# Nanobody substitutions against a bacterial GCN5 family acetyltransferase

The target is a bacterial acetyltransferase of the GCN5 family, possibly a single domain of the full protein. Its binding site spans strands, helices and loops, offering aromatic and aliphatic side chains alongside exposed backbone. None of these binders has been made or assayed, so all structures and outcomes are predictions.

Target sequence: MEAFSPASADHSVSAVSRYPNAVVPAKVGTYSGPAKSGAGYFYDEVLEYRVWLHPEKGAKPLAGDKDYFAAFAQYESALKFSETTPGAEPPLALVRQIESINEPSPGVYEWTKEERITEWQVEWLLDSHREPDSISKFLSKHGSPGK

Starting nanobody: EVQLLESGGGLVQAGDSLRLSCAASGRTISDFIMGWFRQAPGKEREFVAAINRGGDDTYYADSVKGRFTISRDNAKNTVYLQMNSLKPEDTAIYYCAAVADYIPLPYIPEEFMNYWGQGTQVTVSS

Numbering runs sequentially along each chain and follows no antibody scheme. The binder starts with CDR3 lying across target strand residues Y68 to F72 and reaching K60, L62, K80 and F81, while its CDR2 meets target V28. Each trial modifies the reference, meaning the best design so far, and is compared with it.

## Trial 1: P106L and E111D

With P106L and E111D in CDR3, the design underperforms in silico by a wide margin. Leucine keeps proline's contacts with target K60 and L62, but the shorter aspartate only grazes target K80. Binder Y107 loses target L53 and L62, and binder Y102 loses target F69. Removing proline may loosen the loop, though neither substitution is isolated.

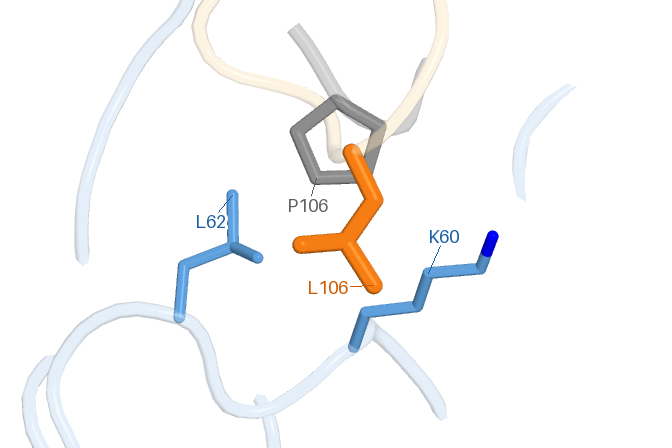
P106L beside target K60 and L62, with the old side chain gray, the new one orange and target residues blue. Throughout, dashed lines are the polar contacts of just the one model drawn; only those that persist from model to model count as bonds in the text.

## Trial 2: F112Y

F112Y in CDR3 outperforms the starting design in silico and becomes the reference. Phenylalanine rests against K80 and F81 on a target helix. Tyrosine keeps F81, gives up K80 and, with its added hydroxyl, can hydrogen-bond to target T84, while binder I103 loses target F81. These mixed changes do not establish the reason for the gain.

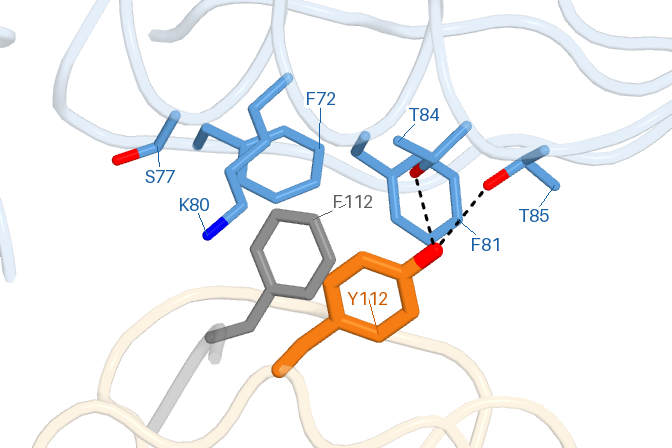
F112Y among target F72, S77, K80, F81, T84 and T85.

## Trial 3: R53K and P109K

Together, R53K in CDR2 and P109K in CDR3 outperform the reference in silico, and both are carried forward. In the outgoing reference, R53 hydrogen-bonds to the backbone of target A26 and V28; lysine retains only the V28 bond. Position 109 makes no stable target contact before or after, though binder E111 gains contact with target K80. The contacts offer no clear explanation, and neither substitution can take sole credit.

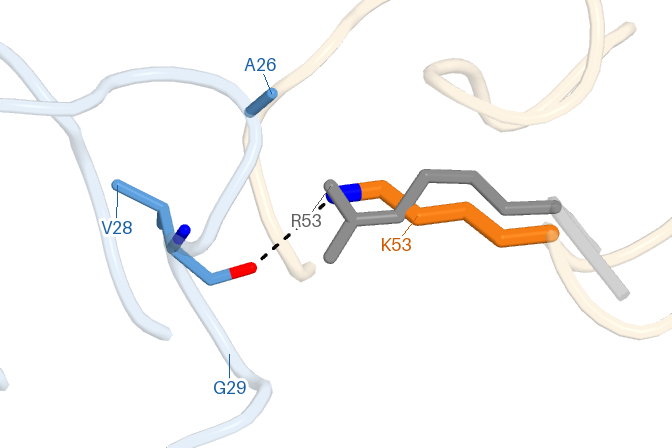
R53K near target A26, V28 and G29.

## Trial 4: Y107R

Y107R in CDR3 underperforms severely in silico. The tyrosine nestles among target L53, K60, L62, Y68, F81 and T85, hydrogen-bonding to Y68 and the K60 backbone. The arginine variant cannot be placed reliably, so its contacts are unknown. A flexible, charged side chain probably suits this largely hydrophobic pocket poorly.

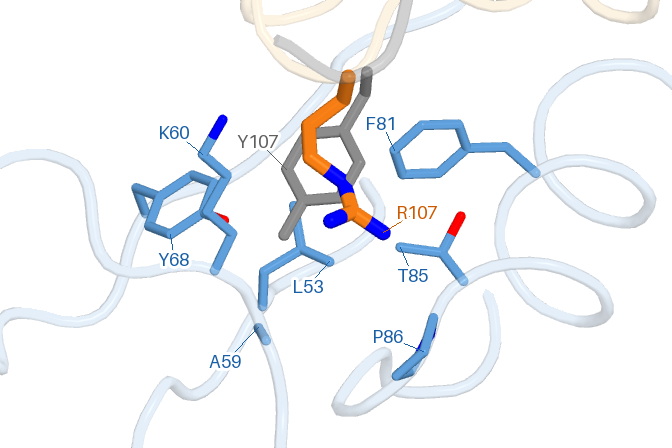
Y107R with target L53, K60, Y68, F81 and T85.

## Trial 5: D101S and Y107H

Pairing D101S with Y107H in CDR3 gives a design that greatly underperforms in silico. Serine stays against target F72 but lacks aspartate's hydrogen bond to the target A73 backbone. Histidine keeps much of the pocket, including the bond to target Y68, yet loses L62, T85 and the K60 backbone bond. New hydrogen bonds from binder P106 to target K60 and binder Y112 to target T85 apparently cannot compensate.

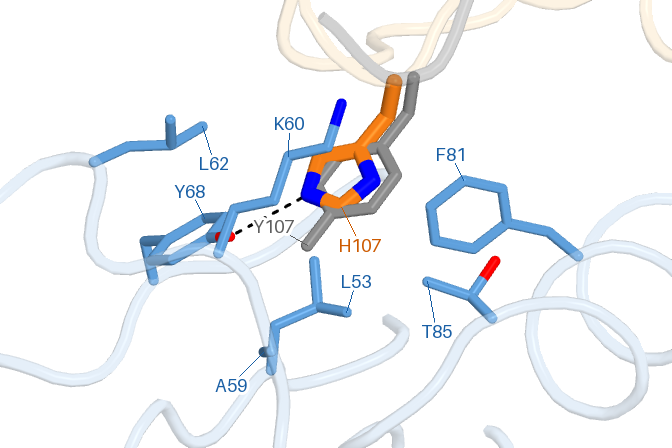
Y107H amid target L53, K60, L62, Y68, F81 and T85.

## Trial 6: Y112L

Y112L roughly matches the reference in silico, and tyrosine stays. Leucine still touches target F81 but cannot hydrogen-bond to T84, and binder E111 loses target K80. Neither the aromatic ring nor its hydroxyl appears essential here.

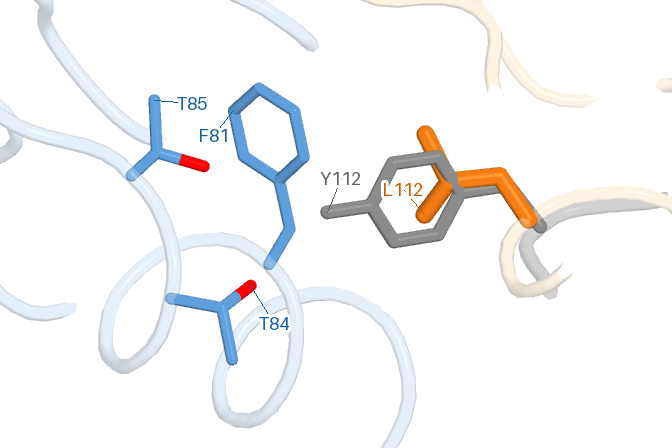
Y112L beside target F81, T84 and T85.

## Trial 7: I103F and Y112E

The CDR3 combination of I103F and Y112E underperforms in silico. The larger F103 reaches target F81 as well as F72, whereas E112 only brushes F81 and loses the T84 bond. Binder Y102 also loses target V28 and F69, and binder E111 loses target K80. Extra bulk may displace the loop, or a carboxylate may sit poorly beside the aromatic surface; this trial cannot separate the two.

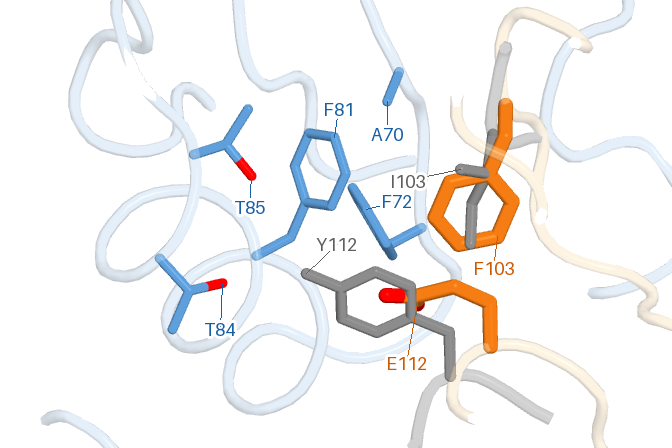
I103F and Y112E with target A70, F72, F81, T84 and T85.

## Trial 8: P104V and Y112F

In silico, P104V with Y112F underperforms heavily. In the reference, CDR3's P104 lies against target Y68 and A70, and Y112 meets target F81 and T84. The variant has no dependable binding geometry to compare. Y112F reverses an earlier gain, and losing proline may alter the loop's shape, but their shares are uncertain.

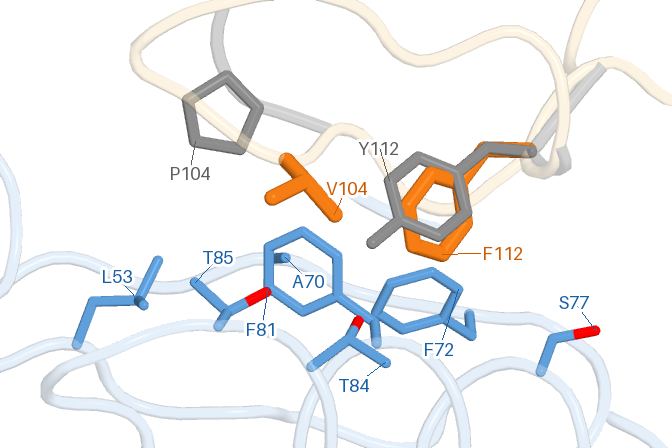
P104V and Y112F overlaid on the earlier design's pose, with target L53, A70, F72, F81 and T84.

## Trial 9: D101S

On its own, D101S underperforms in silico. Contact with target F72 survives, but the bond to the A73 backbone disappears and binder Y102 loses target V28. Serine may be too short to replace the carboxylate as a hydrogen-bond partner. The setback is smaller than in trial 5, suggesting that Y107H added to the loss there.

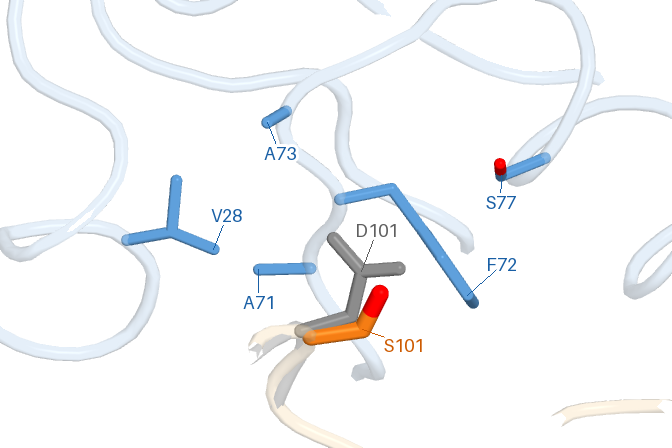
D101S near target V28, A71, F72, A73 and S77.

## Trial 10: Y112S

Y112S comes out about level with the reference in silico and is not adopted. The small serine gives up tyrosine's contacts with target F81 and T84 without finding a lasting replacement, and binder E111 loses target K80. This part of the interface seems to contribute little to predicted binding.

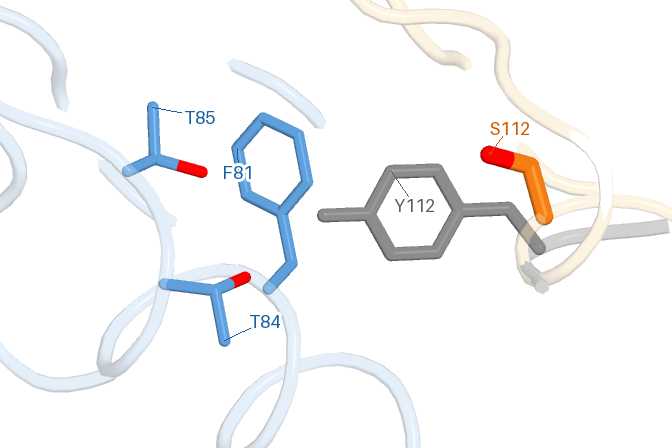
Y112S with target F81, T84 and T85.

## Trial 11: K53I

K53I makes little difference in silico, so lysine remains. Isoleucine's hydrocarbon side chain cannot reproduce the hydrogen bond to the target V28 backbone and has no consistent target contact. Binder Y102 loses V28 too. The CDR2 bond therefore looks dispensable.

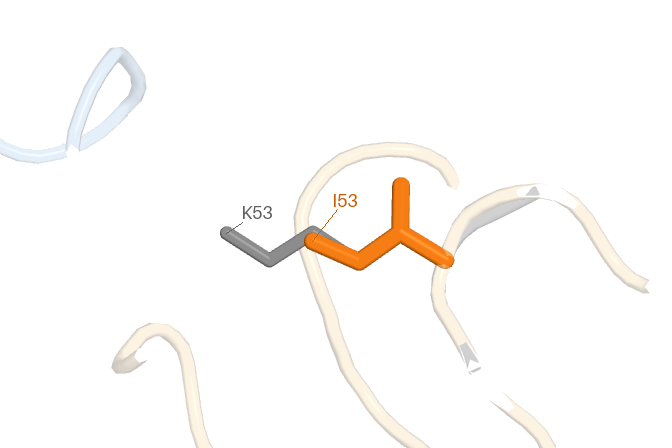
K53I with the old binder overlaid on the new pose and no target residue near enough to draw.

## Trial 12: Y112V

With Y112V, the design is about on par with the reference in silico, and the reference stands. Valine keeps target F81 and loses the bond to T84, which binder K109 picks up. Since leucine, serine and valine all stand in for tyrosine, the contacts leave its earlier advantage over phenylalanine unexplained.

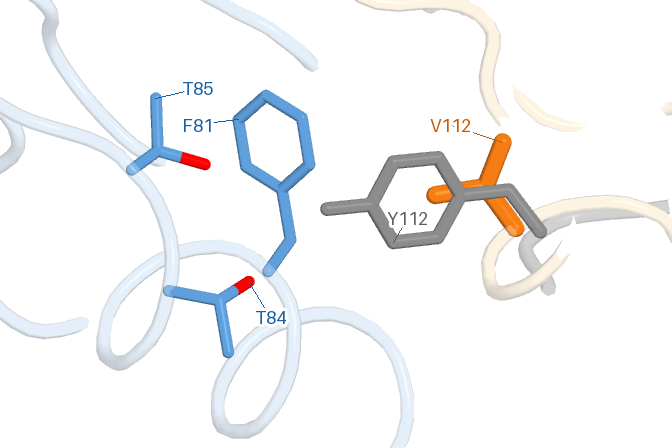
Y112V next to target F81, T84 and T85.

## Trial 13: Y107M

Y107M underperforms the reference in silico. Methionine preserves contact with target L53, L62, Y68 and F81, but loses K60, T85 and tyrosine's hydrogen bonds. Nearby, binder P104 gains target L62, and binder P106 trades its packing against target K60 for a backbone hydrogen bond. The loss is milder than with arginine, suggesting that hydrophobic filling does part of tyrosine's job.

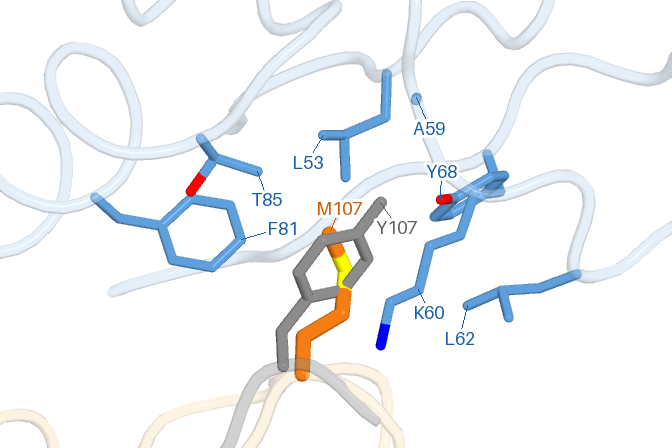
Y107M among target L53, K60, L62, Y68, F81 and T85.

## Trial 14: D101G

The D101G variant underperforms sharply in silico. Glycine forfeits both the target F72 contact and the A73 backbone bond, merely skimming V28 and A71. Neighbouring binder Y102 loses target V28 and A70. Lost packing and a more flexible backbone may explain why glycine fares worse than serine.

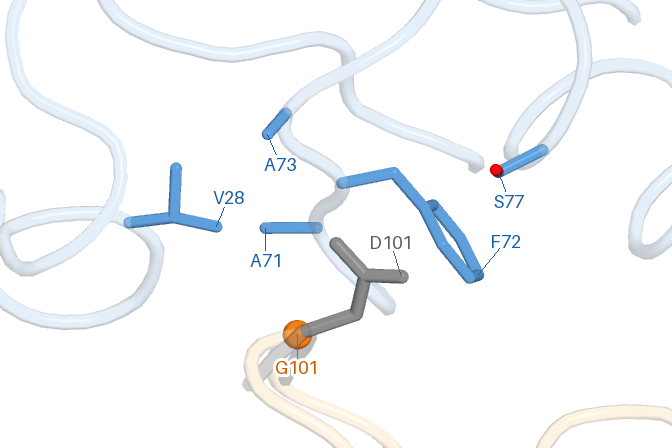
D101G near target V28, A71, F72, A73 and S77.

## Trial 15: I103P

I103P underperforms in silico by a large margin. Proline keeps isoleucine's contact with target F72 and adds F81, but binder Y102 loses target F69 and A70, and binder P106 loses target K60. Proline restricts backbone angles and lacks an amide hydrogen, so it may distort the segment that lies along the target strand.

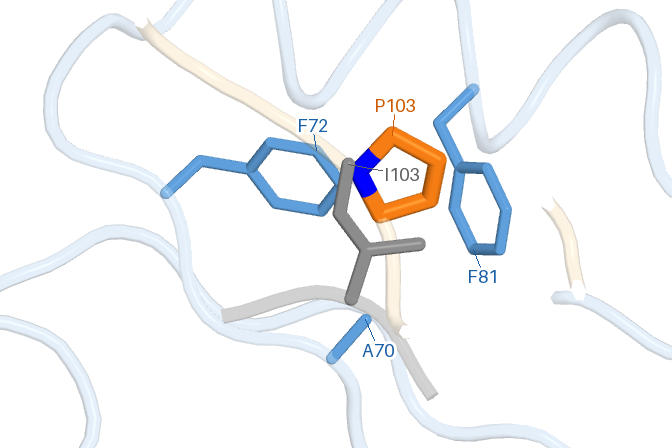
I103P beside target A70, F72 and F81.

## The final design: R53K, P109K and F112Y

The best design is the reference set in trial 3. It carries R53K, P109K and F112Y, far outperforms the starting nanobody in silico, and has a confidently predicted interface.

Final sequence: EVQLLESGGGLVQAGDSLRLSCAASGRTISDFIMGWFRQAPGKEREFVAAINKGGDDTYYADSVKGRFTISRDNAKNTVYLQMNSLKPEDTAIYYCAAVADYIPLPYIKEEYMNYWGQGTQVTVSS

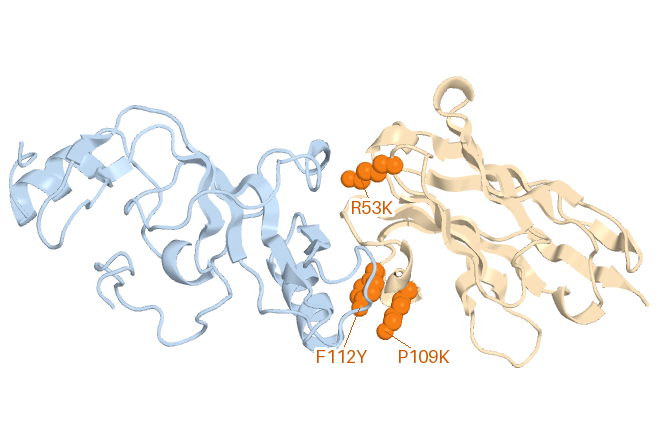
The whole final complex, with the target pale blue, the binder pale orange and the R53K, P109K and F112Y side chains as orange spheres.

## What this target wants from a binder

The predictions favor an interface carried by binder positions 101 to 107. At 107 they favor tyrosine, which fills a hydrophobic pocket while hydrogen-bonding to target Y68 and K60. At 101 they favor aspartate, which lies against target F72 and reaches the A73 backbone. Binder Y102 pairs backbone to backbone with target A71 and looks central, though it is never substituted.

Between these anchors, the predictions favor keeping isoleucine at 103 and prolines at 104 and 106, although the evidence for the prolines comes only from paired substitutions. Positions outside this stretch allow more freedom: 112 accepts tyrosine, leucine, valine or serine, and 53 accepts lysine or isoleucine. K109 is supported only in combination with R53K.

The predictions disfavor arginine, methionine and probably histidine at 107, serine or glycine at 101, proline at 103, and phenylalanine at 112. An added contact appears to be a poor trade when it comes with Y102 loosening from the target strand or Y107 losing its hold on the pocket.